Antibody Fv mutations against a Bacteroidota alpha/beta fold hydrolase

Target, an alpha/beta fold hydrolase from Bacteroidota: MKEYLFQLPDPFPLENGEVLAGAHVAYRTWGQLNAARDNVVWVCHALTANADVLDWWPGLFGEGYFFDPADWFIVCANILGSCYGSTCPLDVDPATGLGRFQDFPLLTIRDLVAAHDALRQELGLRYVHTLIGGSLGGQQALEWAVSQPKAFGHLVVIATSACCPPREPPMSVCT

Starting Fv, numbered sequentially along each chain: VH: QVQLQQSGADLVRPGASVKLSCTASGFSVTDYMMHWVKQRPEQGLEWIGRILTKSGEIKYAPKFQDKATLTADTSSNTAYLQLSSLTSEDTAVYYCGRGSNLDSWGQGTTLTVSS VL: DIVMTQSQKLMSTSVGDRVSITCKASQIIKDKVAWYQQKPGQSPKPLIYLGRFFATGVPDRFTGSGSGTDFTLTINNVQSDDLADYFCLQIYSLPLTFGAGTKLELK

A model of the two together, with the target as the first chain:
Amino acid sequence: MKEYLFQLPDPFPLENGEVLAGAHVAYRTWGQLNAARDNVVWVCHALTANADVLDWWPGLFGEGYFFDPADWFIVCANILGSCYGSTCPLDVDPATGLGRFQDFPLLTIRDLVAAHDALRQELGLRYVHTLIGGSLGGQQALEWAVSQPKAFGHLVVIATSACCPPREPPMSVCT
Amino acid sequence: QVQLQQSGADLVRPGASVKLSCTASGFSVTDYMMHWVKQRPEQGLEWIGRILTKSGEIKYAPKFQDKATLTADTSSNTAYLQLSSLTSEDTAVYYCGRGSNLDSWGQGTTLTVSS
Amino acid sequence: DIVMTQSQKLMSTSVGDRVSITCKASQIIKDKVAWYQQKPGQSPKPLIYLGRFFATGVPDRFTGSGSGTDFTLTINNVQSDDLADYFCLQIYSLPLTFGAGTKLELK
Repeated sequence: MKEYLFQLPDPFPLENGEVLAGAHVAYRTWGQLNAARDNVVWVCHALTANADVLDWWPGLFGEGYFFDPADWFIVCANILGSCYGSTCPLDVDPATGLGRFQDFPLLTIRDLVAAHDALRQELGLRYVHTLIGGSLGGQQALEWAVSQPKAFGHLVVIATSACCPPREPPMSVCT
Repeated sequence: QVQLQQSGADLVRPGASVKLSCTASGFSVTDYMMHWVKQRPEQGLEWIGRILTKSGEIKYAPKFQDKATLTADTSSNTAYLQLSSLTSEDTAVYYCGRGSNLDSWGQGTTLTVSS
Repeated sequence: DIVMTQSQKLMSTSVGDRVSITCKASQIIKDKVAWYQQKPGQSPKPLIYLGRFFATGVPDRFTGSGSGTDFTLTINNVQSDDLADYFCLQIYSLPLTFGAGTKLELK
């Protein structure tokens, strides 16, 4: 299982005028991009989830399920500010060499979108067939689709939980 | 395609100064901090410093604070390392590197300081 | 300054072996270690970031592990192309500091 690291543009500009120095995004992929480059599924995970979408969403993603890696190129990146590998408040600020805690800037949904859009461009994914997310990930997916309407074919927003097993209610806790 | 192309090997006399270049392609130097690293066989890899090319903010390792000067030219997409008052201790290979994780390295510039 | 110690300067191995290269920090640095491969006459090539994340194009047989002070680069099923010098780098605080390196050679 391969987890990659994408180094964001540095310094990374934020909506409030502040910047993040040395910022990065951790992400995972499954499957292969097809020749038409039209089989991309991008998953925006919930705040309490991580980028290992095949582990927490097996009813929707996985061999034999709707988003099977045999047919789809699946991308899931950790949200900026979460401590699952992307830059977060516990990181050391490379400009000062100190922990970021009190100095970590407030991030908006647009900042989260900008970080993952930079990754999408780095991966050369001009078109994403399906953008899917729930909870905070749903807010990110919606903002992204609005800001880049030609980049996404389909938008799926799940209101409560994106990590439920197939036989459990959609609102069950997947934290 | 991210690439860092460094200037060619140089042979200089003690006491002179030299300016080494590192030209980026596939990204803008304004988007990433740029590092410089010195390599000698017995001393290994030594971090010289880094520049945040957009703001011009620079940090040096204490050992290089009076030896090295980092600059950048955003119009040519090039970072520079200037070394002053050269001695035989400055004979080394010098690398530029991109970003906090040094995720891309130039090919290196061999500097020889010889009388 | 944080000292990164690679206690084995030279390791001898055979093709197909499993090799572990270690790096110890002089203080806790969380997961802020990168690993690089360098062959003669070449620049360092990134392998692992933040202790465990893959650099682009790195074979699955390379893995990074550890946090705190003790870090390991493991090479499974060593290939002849893997014979090189290996360096750790801490990116926890300035100045950035490298380990002295471990040379991997064929028995």

All structures and outcomes described here come from computation, not from experiment.

Step 1. Heavy-chain G99E replaces a CDR-H3 glycine that grazes target Q7. The variant is predicted to lose much of its affinity, and the starting Fv remains the working design. No reliable binding pose emerges, possibly because glutamate needs room that this position lacks.

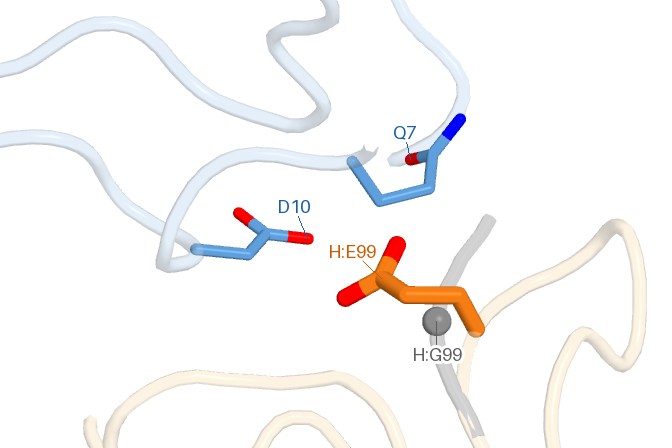
Heavy-chain G99E with target Q7 and D10, showing the old side chain in gray, the new one in orange and target residues in blue. Throughout, dashed lines are the polar contacts of just the one model drawn; the description keeps to bonds found in a majority of the models.

Step 2. Heavy-chain G99R changes the same glycine beside target Q7. Against the working design, the variant ranks far lower for predicted binding and is dropped. The pose is again uncertain. Since both charges fare badly, side-chain bulk or the loss of glycine's backbone freedom is the likelier cause.

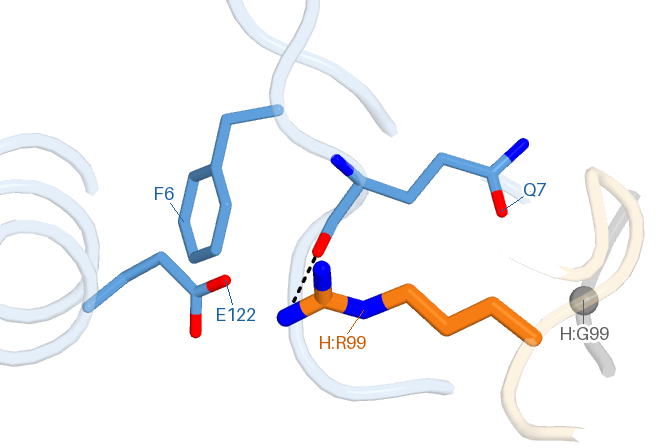
Heavy-chain G99R with target F6, Q7 and E122.

Step 3. Heavy-chain Y32D replaces a CDR-H1 tyrosine that lies against target Q7, L8 and P9 and hydrogen-bonds to the Q7 backbone. The mutation greatly loosens modelled binding and is discarded. The binder cannot be placed with confidence. Aspartate probably lacks both the surface to cover this largely nonpolar patch and the reach to meet the backbone.

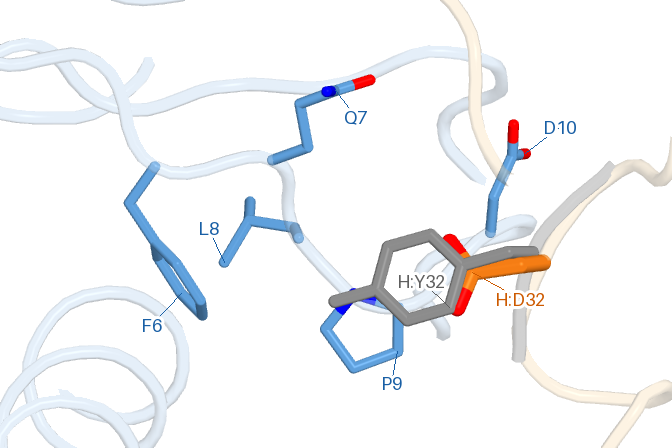
Heavy-chain Y32D with target F6 through D10.

Step 4. Heavy-chain M33P alters a CDR-H1 methionine in marginal contact with target D10. Predicted affinity improves, and the mutation enters the working design. Proline rests against D10, and its ring may also steady the loop that presents heavy-chain residues 31 and 32.

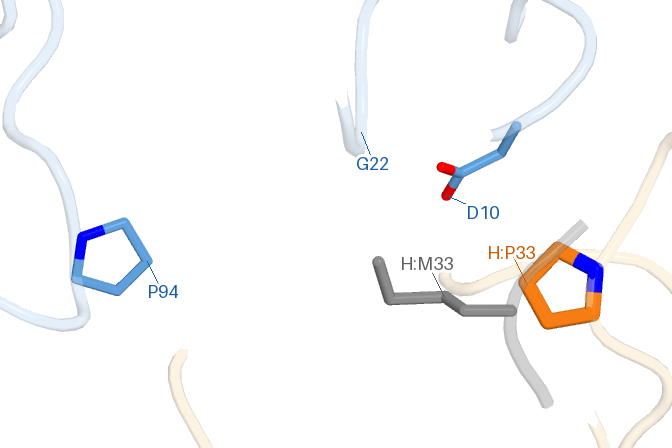
Heavy-chain M33P with target D10, G22 and P94.

Step 5. Heavy-chain N101L changes a CDR-H3 asparagine whose backbone hydrogen-bonds to target Q7. The change leaves computed affinity about the same and is not adopted. Leucine retains the bond, which needs no particular side chain, and adds packing against target L5 and Q7. The contacts do not explain why this brings no gain.

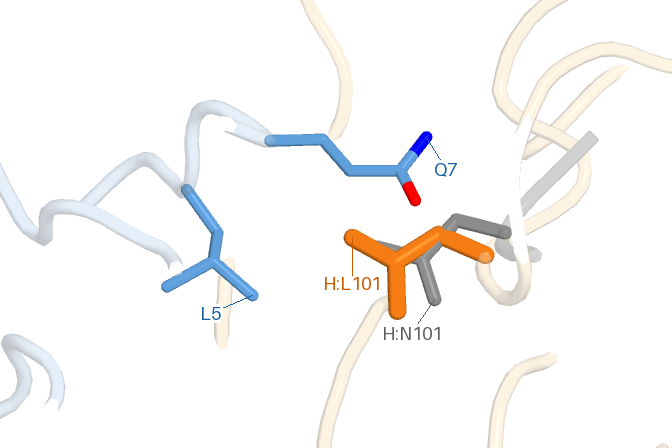
Heavy-chain N101L with target L5 and Q7.

Step 6. Light-chain F54M replaces a CDR-L2 phenylalanine that contacts target K2 and Y4 and forms a backbone-to-backbone hydrogen bond with target E3. Carrying it, the binder is expected to bind worse than the working design, so phenylalanine stays. Methionine keeps these contacts, but target K2 loses its hydrogen bond to the light-chain V58 backbone and its salt bridge to light-chain D60. The rigid ring may hold K2 in position for both.

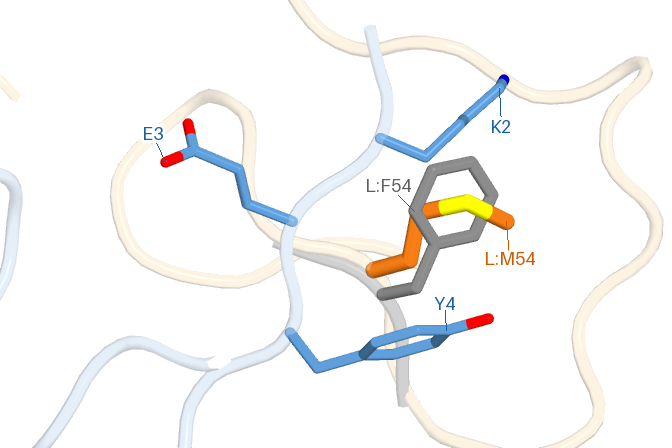
Light-chain F54M with target K2, E3 and Y4.

Step 7. Heavy-chain Y32N + light-chain T56I changes the tyrosine covering target Q7 to P9 and a CDR-L2 threonine that brushes target Y4 and Y27. The variant loses predicted affinity, and neither mutation is kept. Isoleucine packs against Y4, while asparagine gives up the tyrosine's contacts and only skims target D10. That loss is the likely cause, although the two effects are not separated.

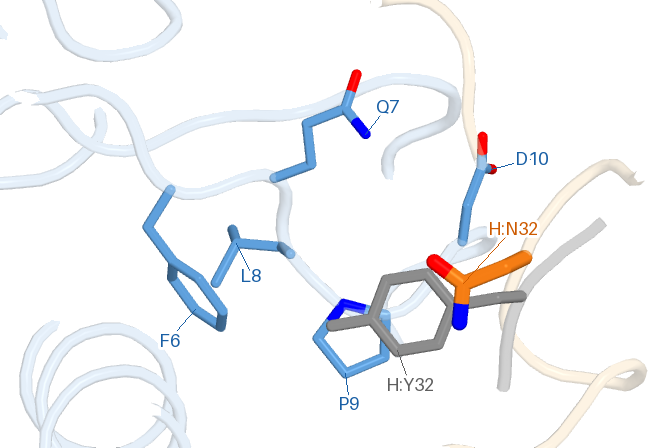
Heavy-chain Y32N with target F6 through D10.

Step 8. Light-chain L50Y + Y92A alters a CDR-L2 leucine lying against target L5 and H24 and a CDR-L3 tyrosine that just reaches target P94. The variant ranks about level with the working design for modelled binding and is not carried forward. The new tyrosine meets the same residues as leucine, and alanine makes no lasting contact. Both positions appear tolerant, though opposing effects could cancel.

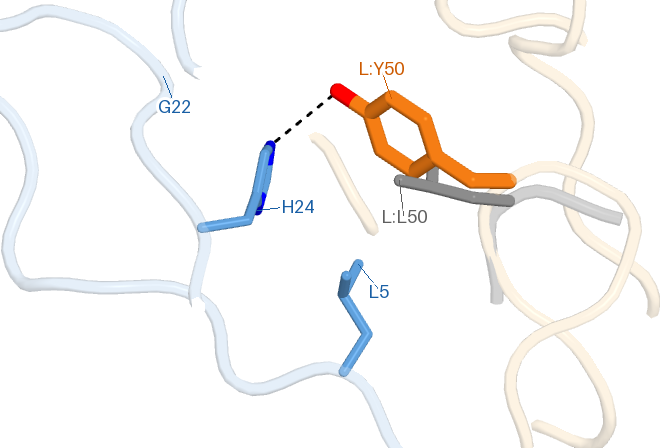
Light-chain L50Y with target L5, G22 and H24.

Step 9. Heavy-chain N101R replaces the asparagine whose backbone bonds to target Q7. In the working design, the mutation is predicted to loosen binding sharply, and it is set aside. No dependable pose is found. Because leucine is tolerated here, arginine's length or charge may be hard to accommodate near target L5 and Q7.

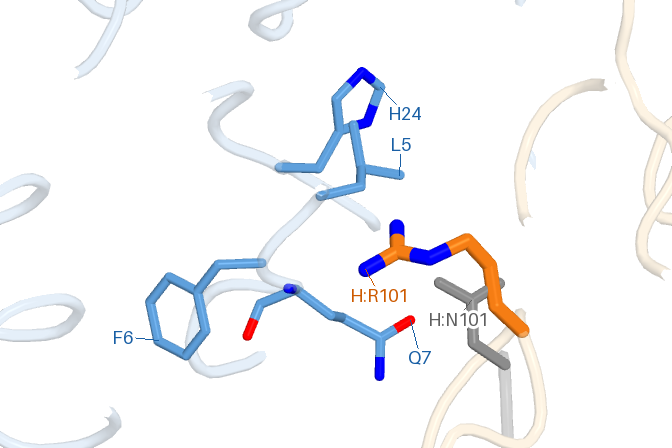
Heavy-chain N101R with target L5, F6, Q7 and H24.

Step 10. Light-chain F54L changes the phenylalanine that engages target K2, E3 and Y4. Computed affinity falls steeply, and the working design is unchanged. The complex has no well-defined arrangement. Together with the methionine result, this suggests that hydrophobicity alone cannot replace the flat aromatic ring.

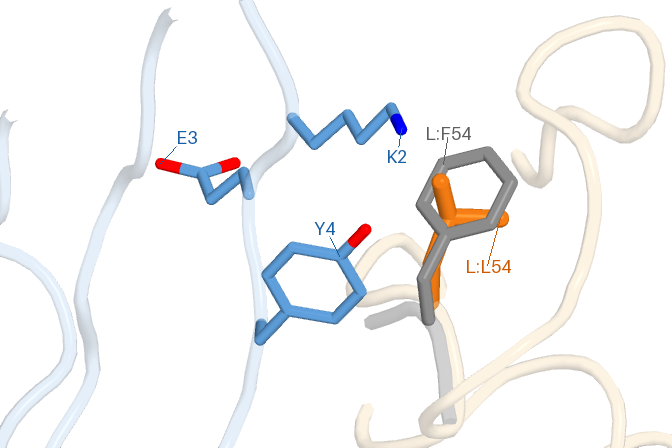
Light-chain F54L with target K2, E3 and Y4.

Step 11. Heavy-chain D31F + Y32F replaces a CDR-H1 aspartate, which contacts target P9 and bonds backbone to backbone with target D10, and the neighbouring tyrosine over target Q7 to P9. The change greatly decreases predicted affinity and is rejected. The pose is unresolved. Phenylalanine at 32 lacks the hydroxyl that bonds to the Q7 backbone, but a bulky ring at 31 could also be responsible.

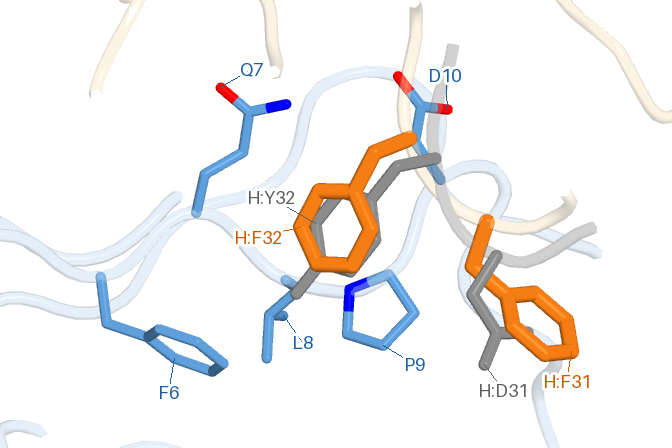
Heavy-chain D31F + Y32F with target F6 through D10.

Step 12. Heavy-chain D31M + light-chain F53Y alters the aspartate at target P9 and D10 and a CDR-L2 phenylalanine set against target E3, Y4, L5 and A26. With both, the binder is expected to bind better, and it becomes the working design. Each new residue keeps its predecessor's contacts, so these do not account for the gain. Methionine may suit nonpolar P9 and remove repulsion from acidic D10, but neither mutation can be credited alone.

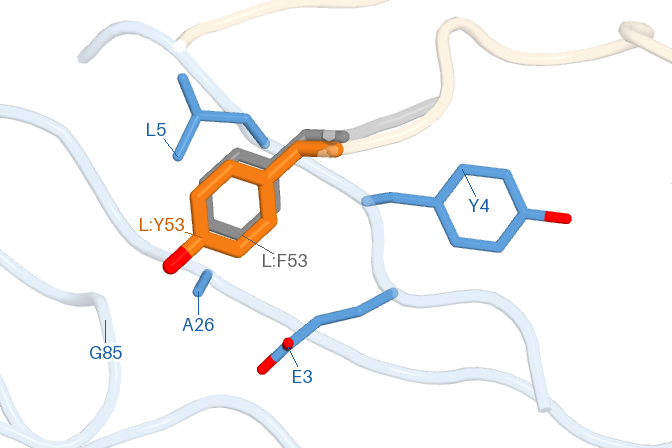
Light-chain F53Y with target E3, Y4, L5, A26 and G85.

Step 13. Heavy-chain D103T replaces a CDR-H3 aspartate that now lies near the like-charged target E122. The variant loses affinity in the prediction, so aspartate is retained. Threonine removes the apparent repulsion but makes only faint contact with target Q7. The aspartate, which hydrogen-bonds to Q7 in the starting complex, may help to shape the loop.

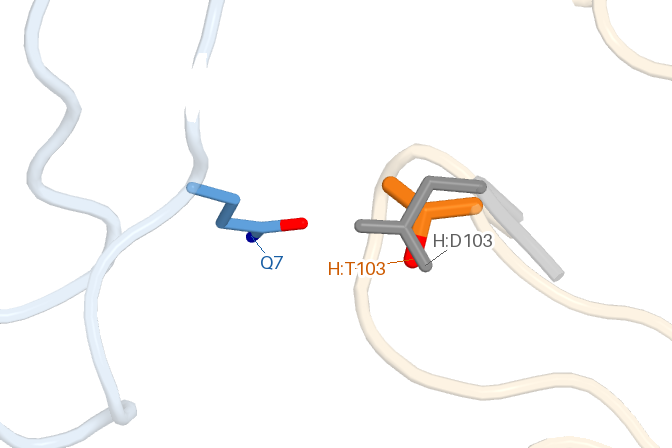
Heavy-chain D103T with target Q7.

Step 14. Heavy-chain Y32W changes the tyrosine that covers target Q7 to P9 and bonds to the Q7 backbone. The variant ranks above the working design for predicted binding and replaces it. Tryptophan packs against target F6, L8 and P9 and hydrogen-bonds to the backbone of both Q7 and L8. Its indole probably suits the site by combining a broader ring with a hydrogen-bond donor, a pairing that aspartate, asparagine and phenylalanine all lack.

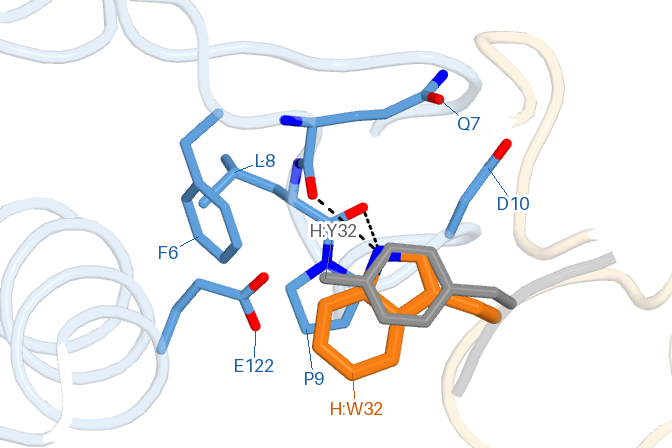
Heavy-chain Y32W with target F6 through D10 and E122.

Step 15. Light-chain F54M, now in the updated working design, replaces the phenylalanine at target K2, E3 and Y4. The mutation markedly loosens modelled binding and is not kept. Methionine holds the E3 backbone bond and the Y4 contact but no longer packs against K2, which again loses its bonds to light-chain V58 and D60. This fuller release of K2 may explain the larger penalty than in step 6.

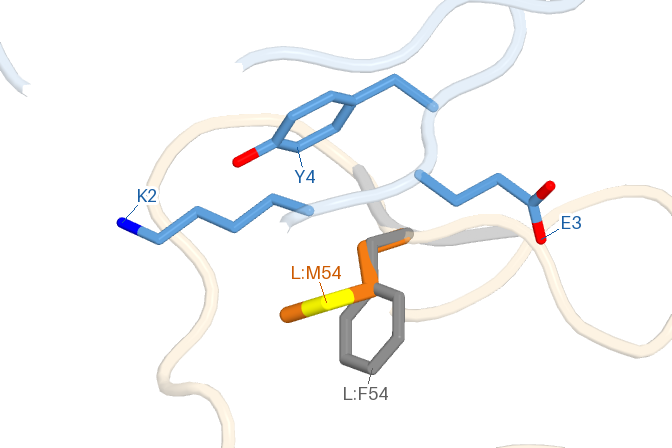
Light-chain F54M with target K2, E3 and Y4.

The best design is that of step 14, carrying heavy-chain D31M + Y32W + M33P and light-chain F53Y. It ranks far above the starting Fv for predicted binding, and its modelled interface is moderately confident.

Final Fv: VH: QVQLQQSGADLVRPGASVKLSCTASGFSVTMWPMHWVKQRPEQGLEWIGRILTKSGEIKYAPKFQDKATLTADTSSNTAYLQLSSLTSEDTAVYYCGRGSNLDSWGQGTTLTVSS VL: DIVMTQSQKLMSTSVGDRVSITCKASQIIKDKVAWYQQKPGQSPKPLIYLGRYFATGVPDRFTGSGSGTDFTLTINNVQSDDLADYFCLQIYSLPLTFGAGTKLELK

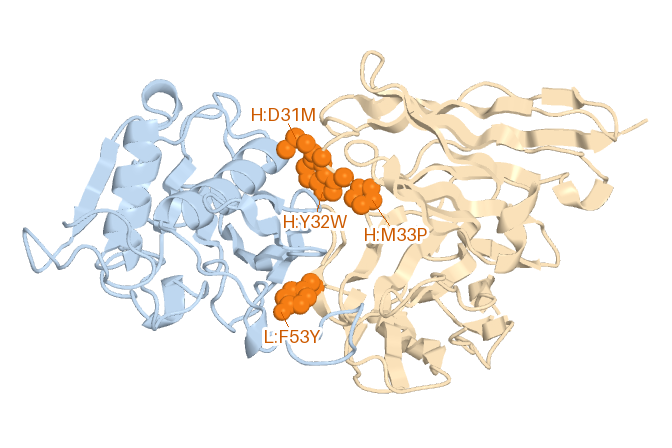
The final complex, with the target in pale blue, the binder in pale orange and side chains that differ from the start as orange spheres.

The predictions favor a binder that follows target residues K2 to D10 with aromatic packing and backbone hydrogen bonds. At the K2 end, they favor phenylalanine at light-chain 54 and an aromatic ring at light-chain 53, with light-chain R52 and D60 forming salt bridges to target E3 and K2. Light-chain Y49 and L50 cover target L5. At the other end, they favor a large aromatic hydrogen-bond donor at heavy-chain 32, best met by tryptophan, and proline at 33. Methionine at heavy-chain 31 and tyrosine at light-chain 53 are supported only as a pair.

Between these ends, the backbones of heavy-chain S100 and N101 hold target Q7, and heavy-chain R98 pairs with target E122. The predictions favor keeping heavy-chain G99 and D103, despite the latter's proximity to E122. They disfavor long charged side chains at heavy-chain 99, arginine at heavy-chain 101, small polar residues at heavy-chain 32 and aliphatic replacements at light-chain 54.